Interviewer: The target is a DUF5348 domain-containing protein from Paenibacillaceae, with this sequence: MKSPKTTKATFILKYDNGIDRWGYPLDNEDWSKDYFHCGDVFLLKIGEQMLKCHIEMDNDWYIISGNQRFRLHPREHYEIIIL

The starting binder is an antibody Fv: VH: EVQLVQSGPELKKPGASVKVSCKASGYLFTDSLINWVRQAPGQGLEWMGWIKARTGKTTYADDFKGRFVFSLDTSVSTAYLQISSLKAEDTAVYYCERRPGPRNWGQGTLVTVSS VL: DIQVTQSPSSLSASVGDRVTITCITSTDVDDQLNWYQQKPGKVPKLLISGADRLKPGVPSRFSGSGSGTDFTLTISSLQPEDVATYYCLQRDFTTSTFGQGTKVEIK

Where do the two meet?

Designer: On a patch of target strands and loops. VH and the third VL loop surround an acidic stretch from Glu56 to Asp60. VH also reaches Asp20, Arg21, His37 and Cys38, while VL covers Asn17, Pro74 and the basic Arg71 and Arg75. Binder residues carry a VH or VL label, numbered sequentially along each chain, and unlabelled residues are the target's. All structures and binding changes here are computational predictions, not observations.

Interviewer: What does glutamate in place of VL Asp92 do?

Designer: The aspartate hydrogen-bonds to Asn59 through its backbone. With glutamate, predicted binding is reduced, and no reliable pose emerges. A backbone contact doesn't explain why a longer side chain matters.

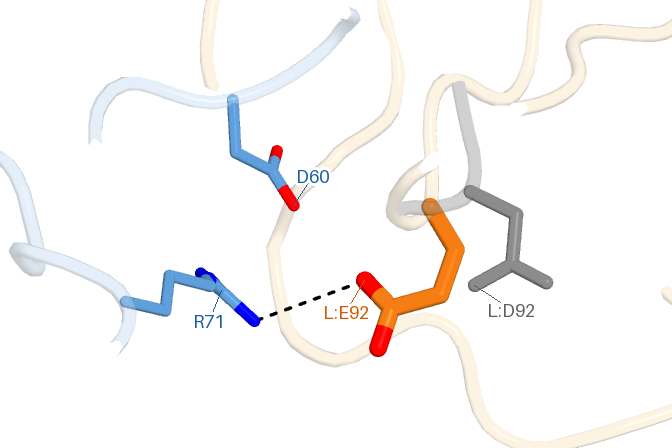
Glutamate (orange) in place of VL Asp92 (gray), with target residues Asp60 and Arg71 in blue. These views use one predicted model apiece and draw its polar contacts as dashes; the discussion ignores those that don't recur across predictions.

Interviewer: And alanine in place of VH Leu33?

Designer: The leucine rests against Met57 and Asp58. This variant is inferior by the score to the reference, meaning the best design so far. Its placement is uncertain, but a lone methyl group probably gives up packing and offers nothing in return.

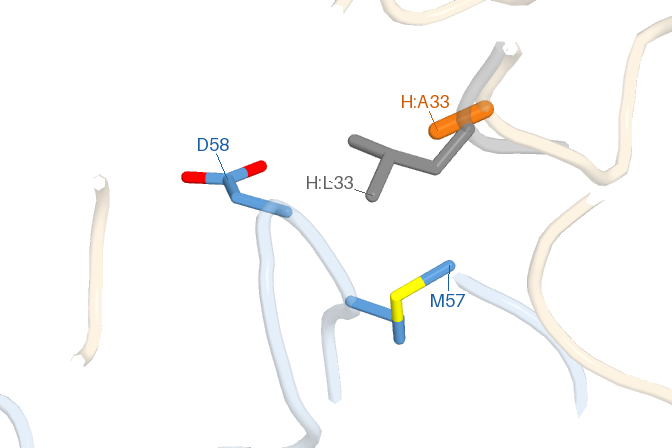
Alanine in place of VH Leu33, beside Met57 and Asp58.

Interviewer: What about glutamine in place of VH Asp31?

Designer: The aspartate forms a salt bridge with Arg21 and hydrogen-bonds to His37 and the Cys38 backbone. Predicted binding is essentially unchanged, so the reference stays. Glutamine keeps only the Cys38 bond, which suggests the other contacts add little overall.

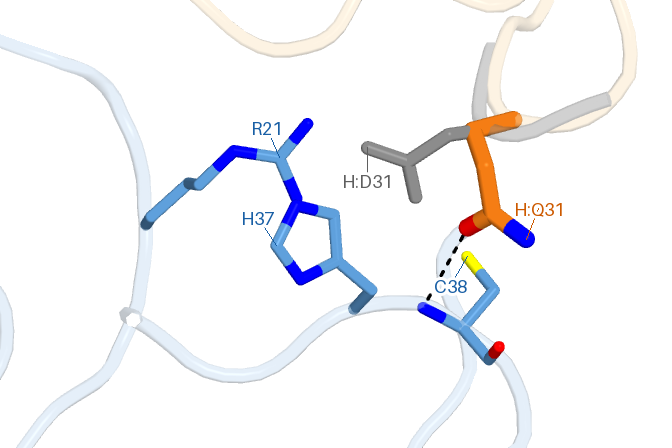
Glutamine in place of VH Asp31, with Arg21, His37 and Cys38.

Interviewer: Suppose we combine aspartate in place of VH Leu33, alanine in place of VH Lys52, and tyrosine in place of both VH Arg99 and VL Leu54.

Designer: VH Leu33 touches Met57 and Asp58, VH Lys52 pairs with Glu56 and Asp58, VH Arg99 pairs with Asp20, and the VL Leu54 backbone bonds to Asn17. Predicted binding is greatly reduced, with no dependable pose. Removing two positive charges and adding a negative one probably suits this acidic surface poorly, though no single substitution can be blamed.

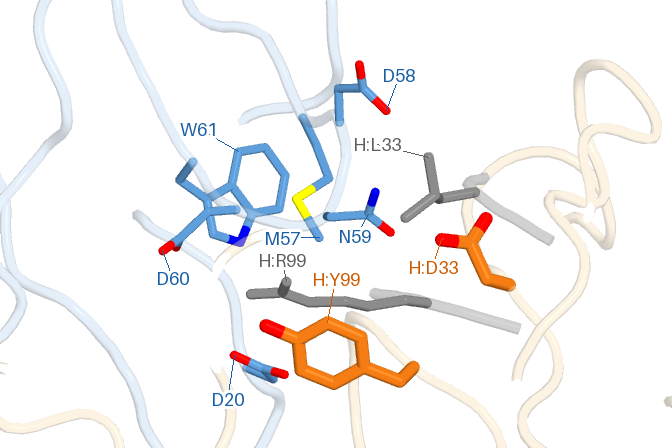
Tyrosine in place of VH Arg99 and aspartate in place of VH Leu33, with Asp20 and Met57 through Trp61.

Interviewer: How about leucine in place of VL Gln32, lysine in place of VL Arg53, methionine in place of VL Asp92 and glycine in place of VL Thr94?

Designer: The glutamine contacts Asp60 and Arg71, the arginine contacts Asn17 and Pro74, and the other two make backbone bonds to Asn59. The combination is inferior by the score. Without a trustworthy structure, the cause remains open.

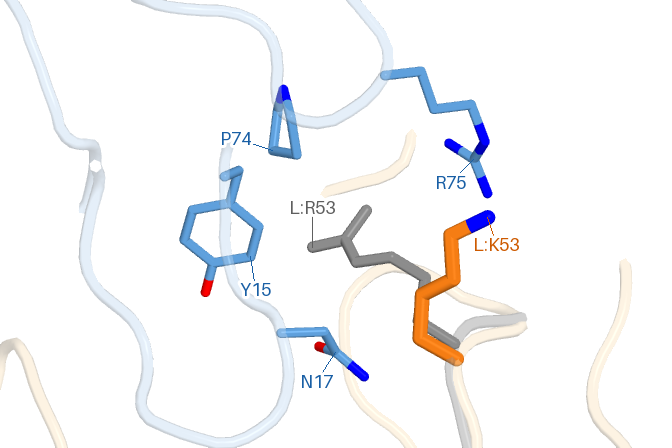
Lysine in place of VL Arg53, overlaid on the reference pose, with Tyr15, Asn17, Pro74 and Arg75.

Interviewer: What happens with phenylalanine in place of VH Leu33?

Designer: This is again the leucine against Met57 and Asp58. Predicted binding is reduced. The pose is unresolved, but the ring may be too bulky for that space.

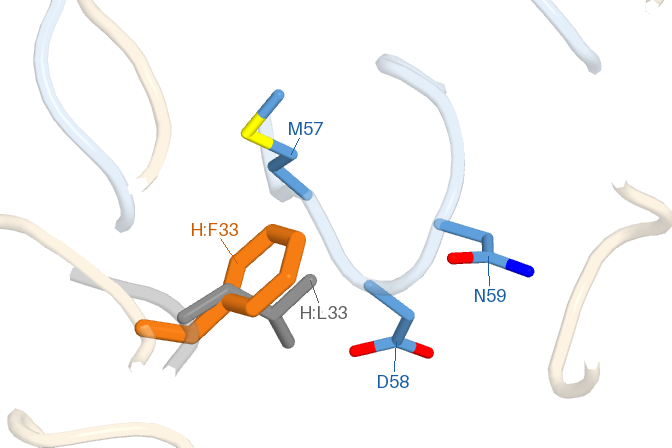
Phenylalanine in place of VH Leu33, near Met57, Asp58 and Asn59.

Interviewer: And threonine in place of VL Ser49?

Designer: This framework serine hydrogen-bonds to Asn17. The variant is about level by the score and isn't kept. Threonine makes the same bond, so its extra methyl seems to matter little.

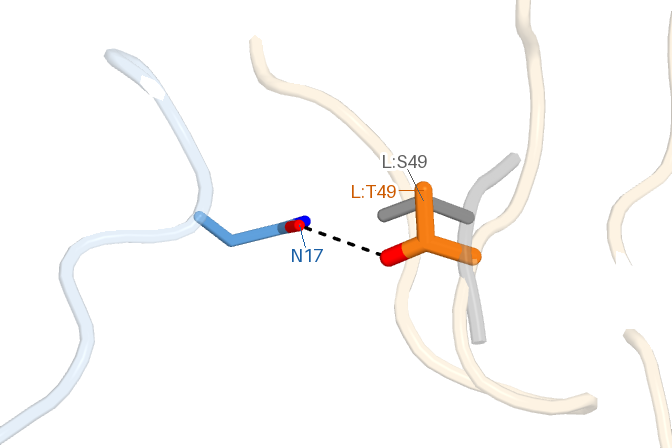
Threonine in place of VL Ser49, beside Asn17.

Interviewer: What about threonine in place of VH Leu33?

Designer: The leucine offers Met57 and Asp58 only nonpolar contact. Predicted binding is greatly improved, and this becomes the reference. Threonine still touches Asp58 and now hydrogen-bonds to the backbone of both residues. Salt bridges also appear from VH Lys57 to Asp58 and from VH Arg99 to Asp60, although a few other contacts go. The likely advantage is a compact hydroxyl-bearing side chain that satisfies the target's backbone, as leucine, alanine and phenylalanine cannot.

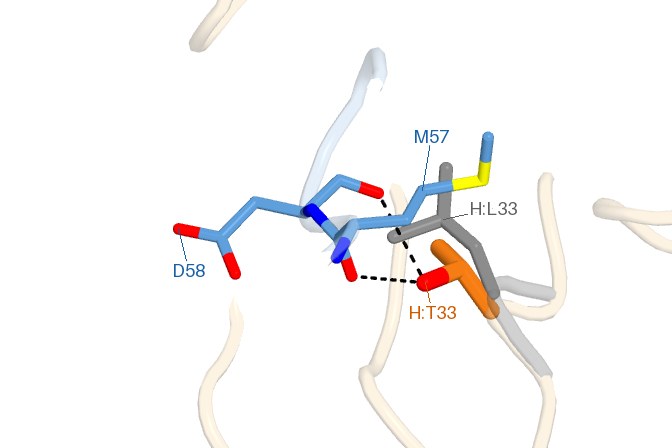
Threonine in place of VH Leu33, with Met57 and Asp58.

Interviewer: How does isoleucine in place of VL Asp92 fare?

Designer: The aspartate still has its backbone bond to Asn59. The variant is far inferior by the score and can't be placed reliably. Since glutamate also loses despite keeping the charge, aspartate's particular shape may support the loop, but the contacts don't establish that.

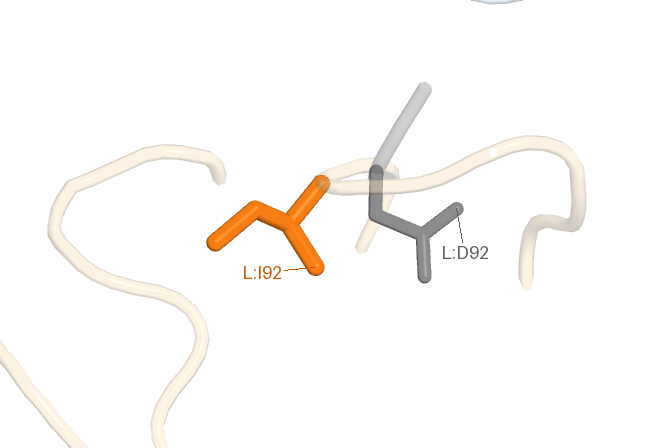
Isoleucine in place of VL Asp92, overlaid on the reference pose, with no target residue close enough to draw.

Interviewer: And histidine in place of VH Lys57?

Designer: The lysine makes that new salt bridge with Asp58. Predicted binding is about unchanged, and the lysine stays. Histidine has no persistent target contact, so the bridge looks dispensable, perhaps because VH Lys52 also pairs with Asp58.

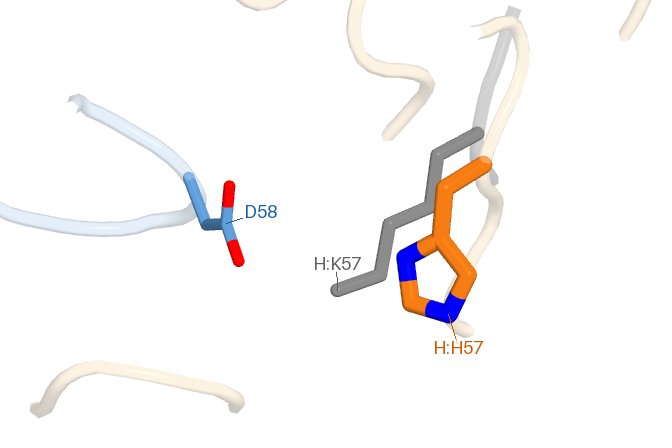
Histidine in place of VH Lys57, near Asp58.

Interviewer: Take proline in place of VH Asn35, threonine in place of VL Gln32, phenylalanine in place of VL Gly50 and histidine in place of VL Arg91. What follows?

Designer: The asparagine only grazes Asn59, and the glycine Arg75. The glutamine lies against Arg71, while the arginine bonds to Asn59 and touches Asp60. This variant is superior by the score, and all four substitutions enter the reference. VL Phe50 packs against Tyr15 and Pro74, with a backbone bond to Arg75. VL His91 hydrogen-bonds to Asp60, VL Thr32 still meets Arg71, and VH Pro35 makes no lasting contact. Covering the nonpolar rings of Tyr15 and Pro74 plausibly helps, but the credit belongs to the group.

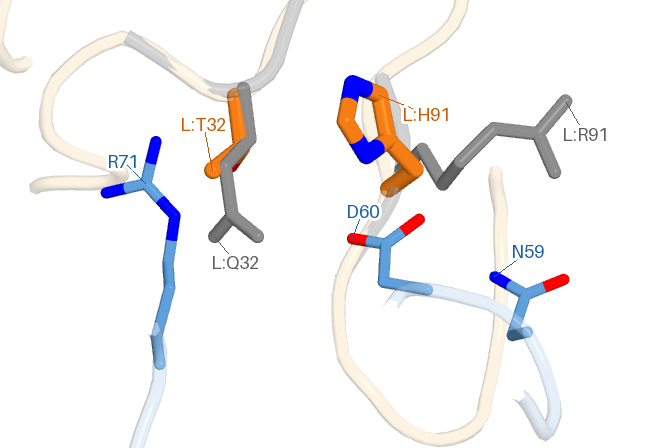
Histidine in place of VL Arg91 and threonine in place of VL Gln32, with Asn59, Asp60 and Arg71.

Interviewer: What does leucine in place of VL Ser96 do?

Designer: The serine hydrogen-bonds to Asn59. Predicted binding is sharply reduced. Leucine presses against Asn59 without that bond, probably leaving a polar group crowded and short of a partner. Contacts gained elsewhere don't compensate.

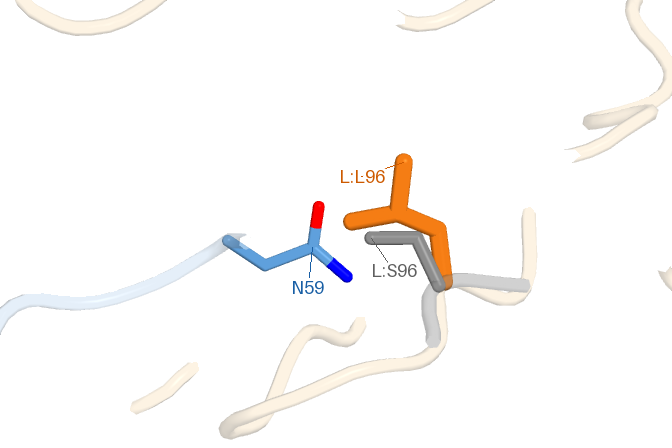
Leucine in place of VL Ser96, beside Asn59.

Interviewer: How about glycine in place of VL Phe50, serine in place of VL Asp52, glutamine in place of VL Lys55 and methionine in place of VL Asp92?

Designer: In that order, the old residues cover Tyr15 and Pro74, pair with Arg75, bond to the Asn17 backbone and bond to Asn59. By the score, the result is far inferior. The glycine and serine lose steady contact and the methionine only brushes Asn59, though the glutamine bonds to Asn17. Lost ring packing and charge pairing may both contribute.

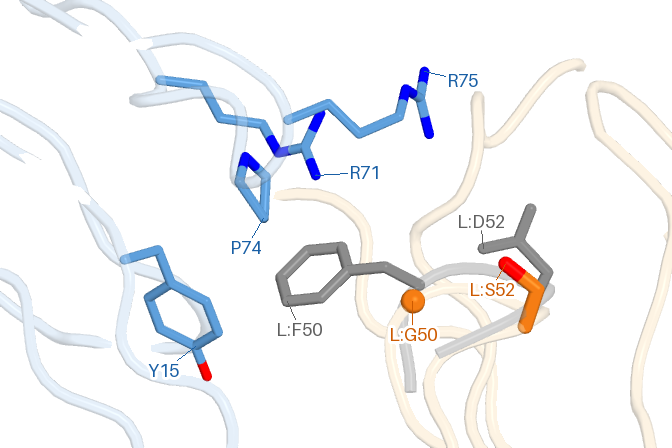
Glycine in place of VL Phe50 and serine in place of VL Asp52, with Tyr15, Arg71, Pro74 and Arg75.

Interviewer: And serine in place of VH Asp31, lysine in place of VH Pro100, valine in place of VH Pro102 and aspartate in place of VL Leu54?

Designer: VH Asp31 contacts Arg21, His37 and Cys38, and VH Pro100 nestles among Asp20, Arg21, Met57 and Trp61. VH Pro102 skims Gly18 and Ile19, and VL Leu54 bonds to Asn17. Predicted binding is greatly reduced, with no convincing pose. Proline restricts backbone motion, so replacing two may loosen the third VH loop, though their effect isn't isolated.

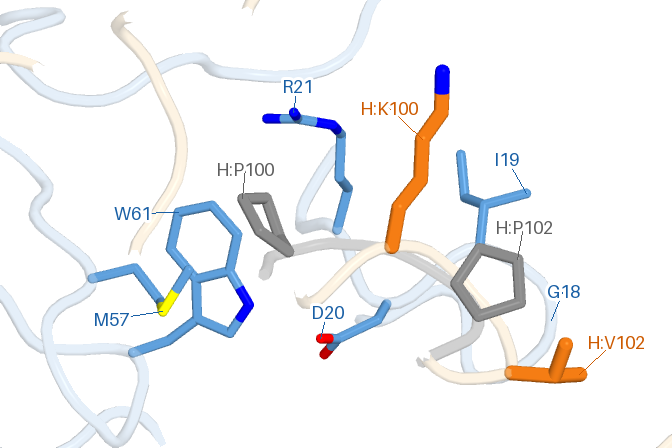
Lysine in place of VH Pro100 and valine in place of VH Pro102, with Gly18 through Arg21, Met57 and Trp61.

Interviewer: What about glycine in place of each of VL Asp31, VL Lys55 and VL Ser96, with isoleucine in place of VL Thr95?

Designer: The aspartate bridges Arg71 and Arg75, the lysine bonds to the Asn17 backbone, and the serine and threonine bond to Asn59. The variant is inferior by the score. Isoleucine keeps the backbone bond to Asn59, but the glycines make little or no contact, and VL Asp30 loses its bridge to Arg71. Together, those polar losses probably explain the decline.

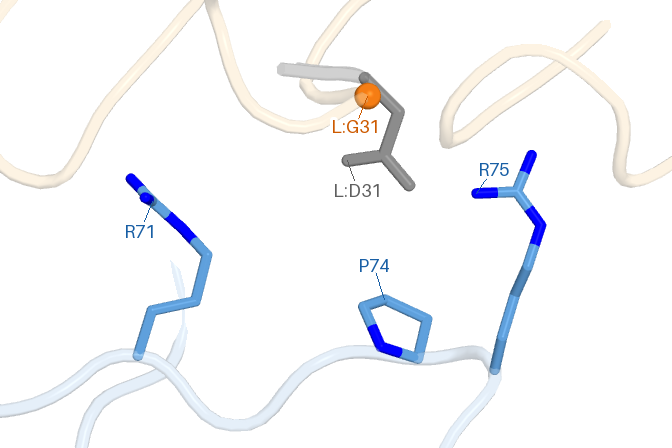
Glycine in place of VL Asp31, with Arg71, Pro74 and Arg75.

Interviewer: And methionine in place of VL Arg53?

Designer: In the reference, the arginine just leans on Asn17. Predicted binding is improved, making this the new reference. Methionine lies against Tyr15, Asn17, Pro74 and Arg75, and its backbone bonds to Asn17, while VL Ser49 loses its own bond there. A flexible, uncharged side chain probably fits this patch better and avoids putting positive charge near Arg75.

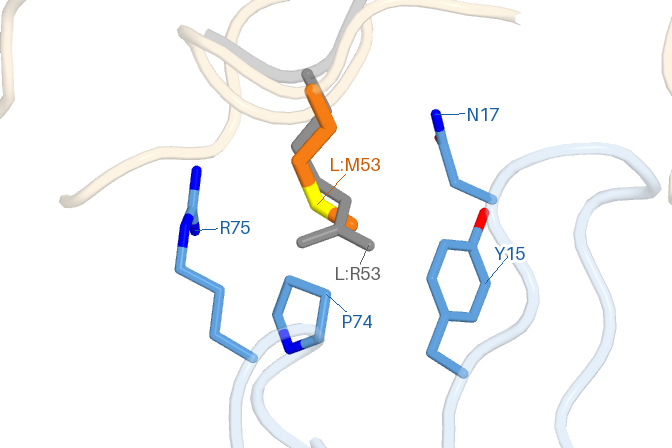
Methionine in place of VL Arg53, with Tyr15, Asn17, Pro74 and Arg75.

Interviewer: What does threonine in place of VL Leu54 do?

Designer: The leucine bonds to Asn17 through its backbone. Predicted binding is effectively unchanged, so leucine stays. Threonine keeps the bond, which presumably depends little on the side chain.

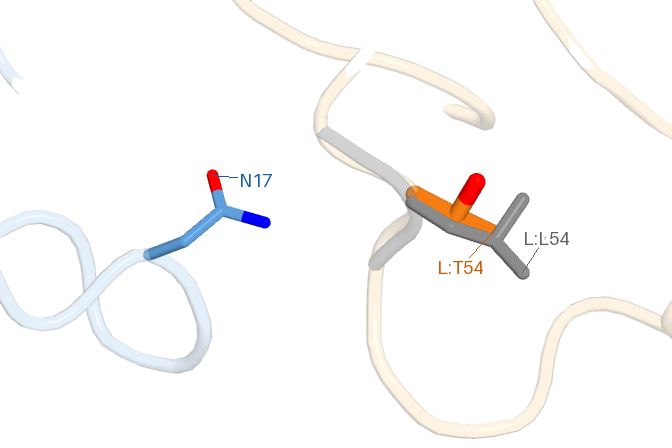
Threonine in place of VL Leu54, beside Asn17.

Interviewer: Which design comes out best overall?

Designer: The one carrying VH Thr33, VH Pro35, VL Thr32, VL Phe50, VL Met53 and VL His91. It is far superior to the start by the score, with a confidently modelled interface.

Its sequence is: VH: EVQLVQSGPELKKPGASVKVSCKASGYLFTDSTIPWVRQAPGQGLEWMGWIKARTGKTTYADDFKGRFVFSLDTSVSTAYLQISSLKAEDTAVYYCERRPGPRNWGQGTLVTVSS VL: DIQVTQSPSSLSASVGDRVTITCITSTDVDDTLNWYQQKPGKVPKLLISFADMLKPGVPSRFSGSGSGTDFTLTISSLQPEDVATYYCLQHDFTTSTFGQGTKVEIK

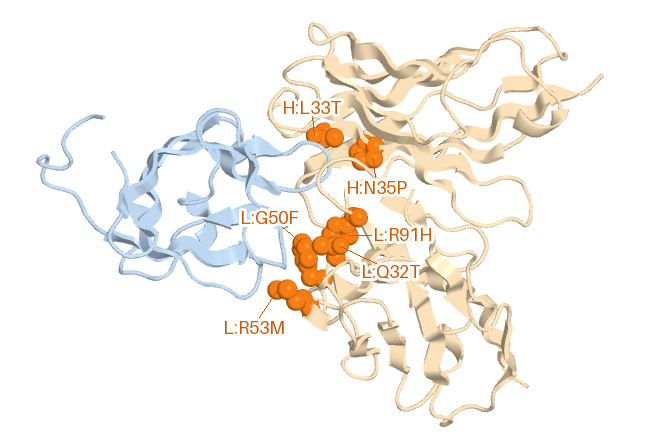
The final complex, with the target pale blue, the binder pale orange and side chains that differ from the start as orange spheres.

Interviewer: So what does this target want from a binder?

Designer: Along the acidic stretch, the predictions favor a small hydrogen-bonding side chain, VH Thr33, against the Met57 and Asp58 backbone. Around it, the best design keeps positive charge at VH Lys52 and VH Arg99, with VH Pro100 tucked against Met57 and Trp61, though these only change in groups. Near Asn59, the predictions favor the small, polar VL Ser96 and keeping VL Asp92.

Over Tyr15 and Pro74, they favor nonpolar cover from VL Met53 and probably VL Phe50. Acidic partners for Arg71 and Arg75, at VL Asp30, VL Asp31 and VL Asp52, also appear useful, again on grouped evidence.

They disfavor alanine or phenylalanine at VH position 33, leucine at VL position 96, and glutamate or isoleucine at VL position 92. They also weigh against combinations that strip charge pairs or replace the two prolines of the third VH loop.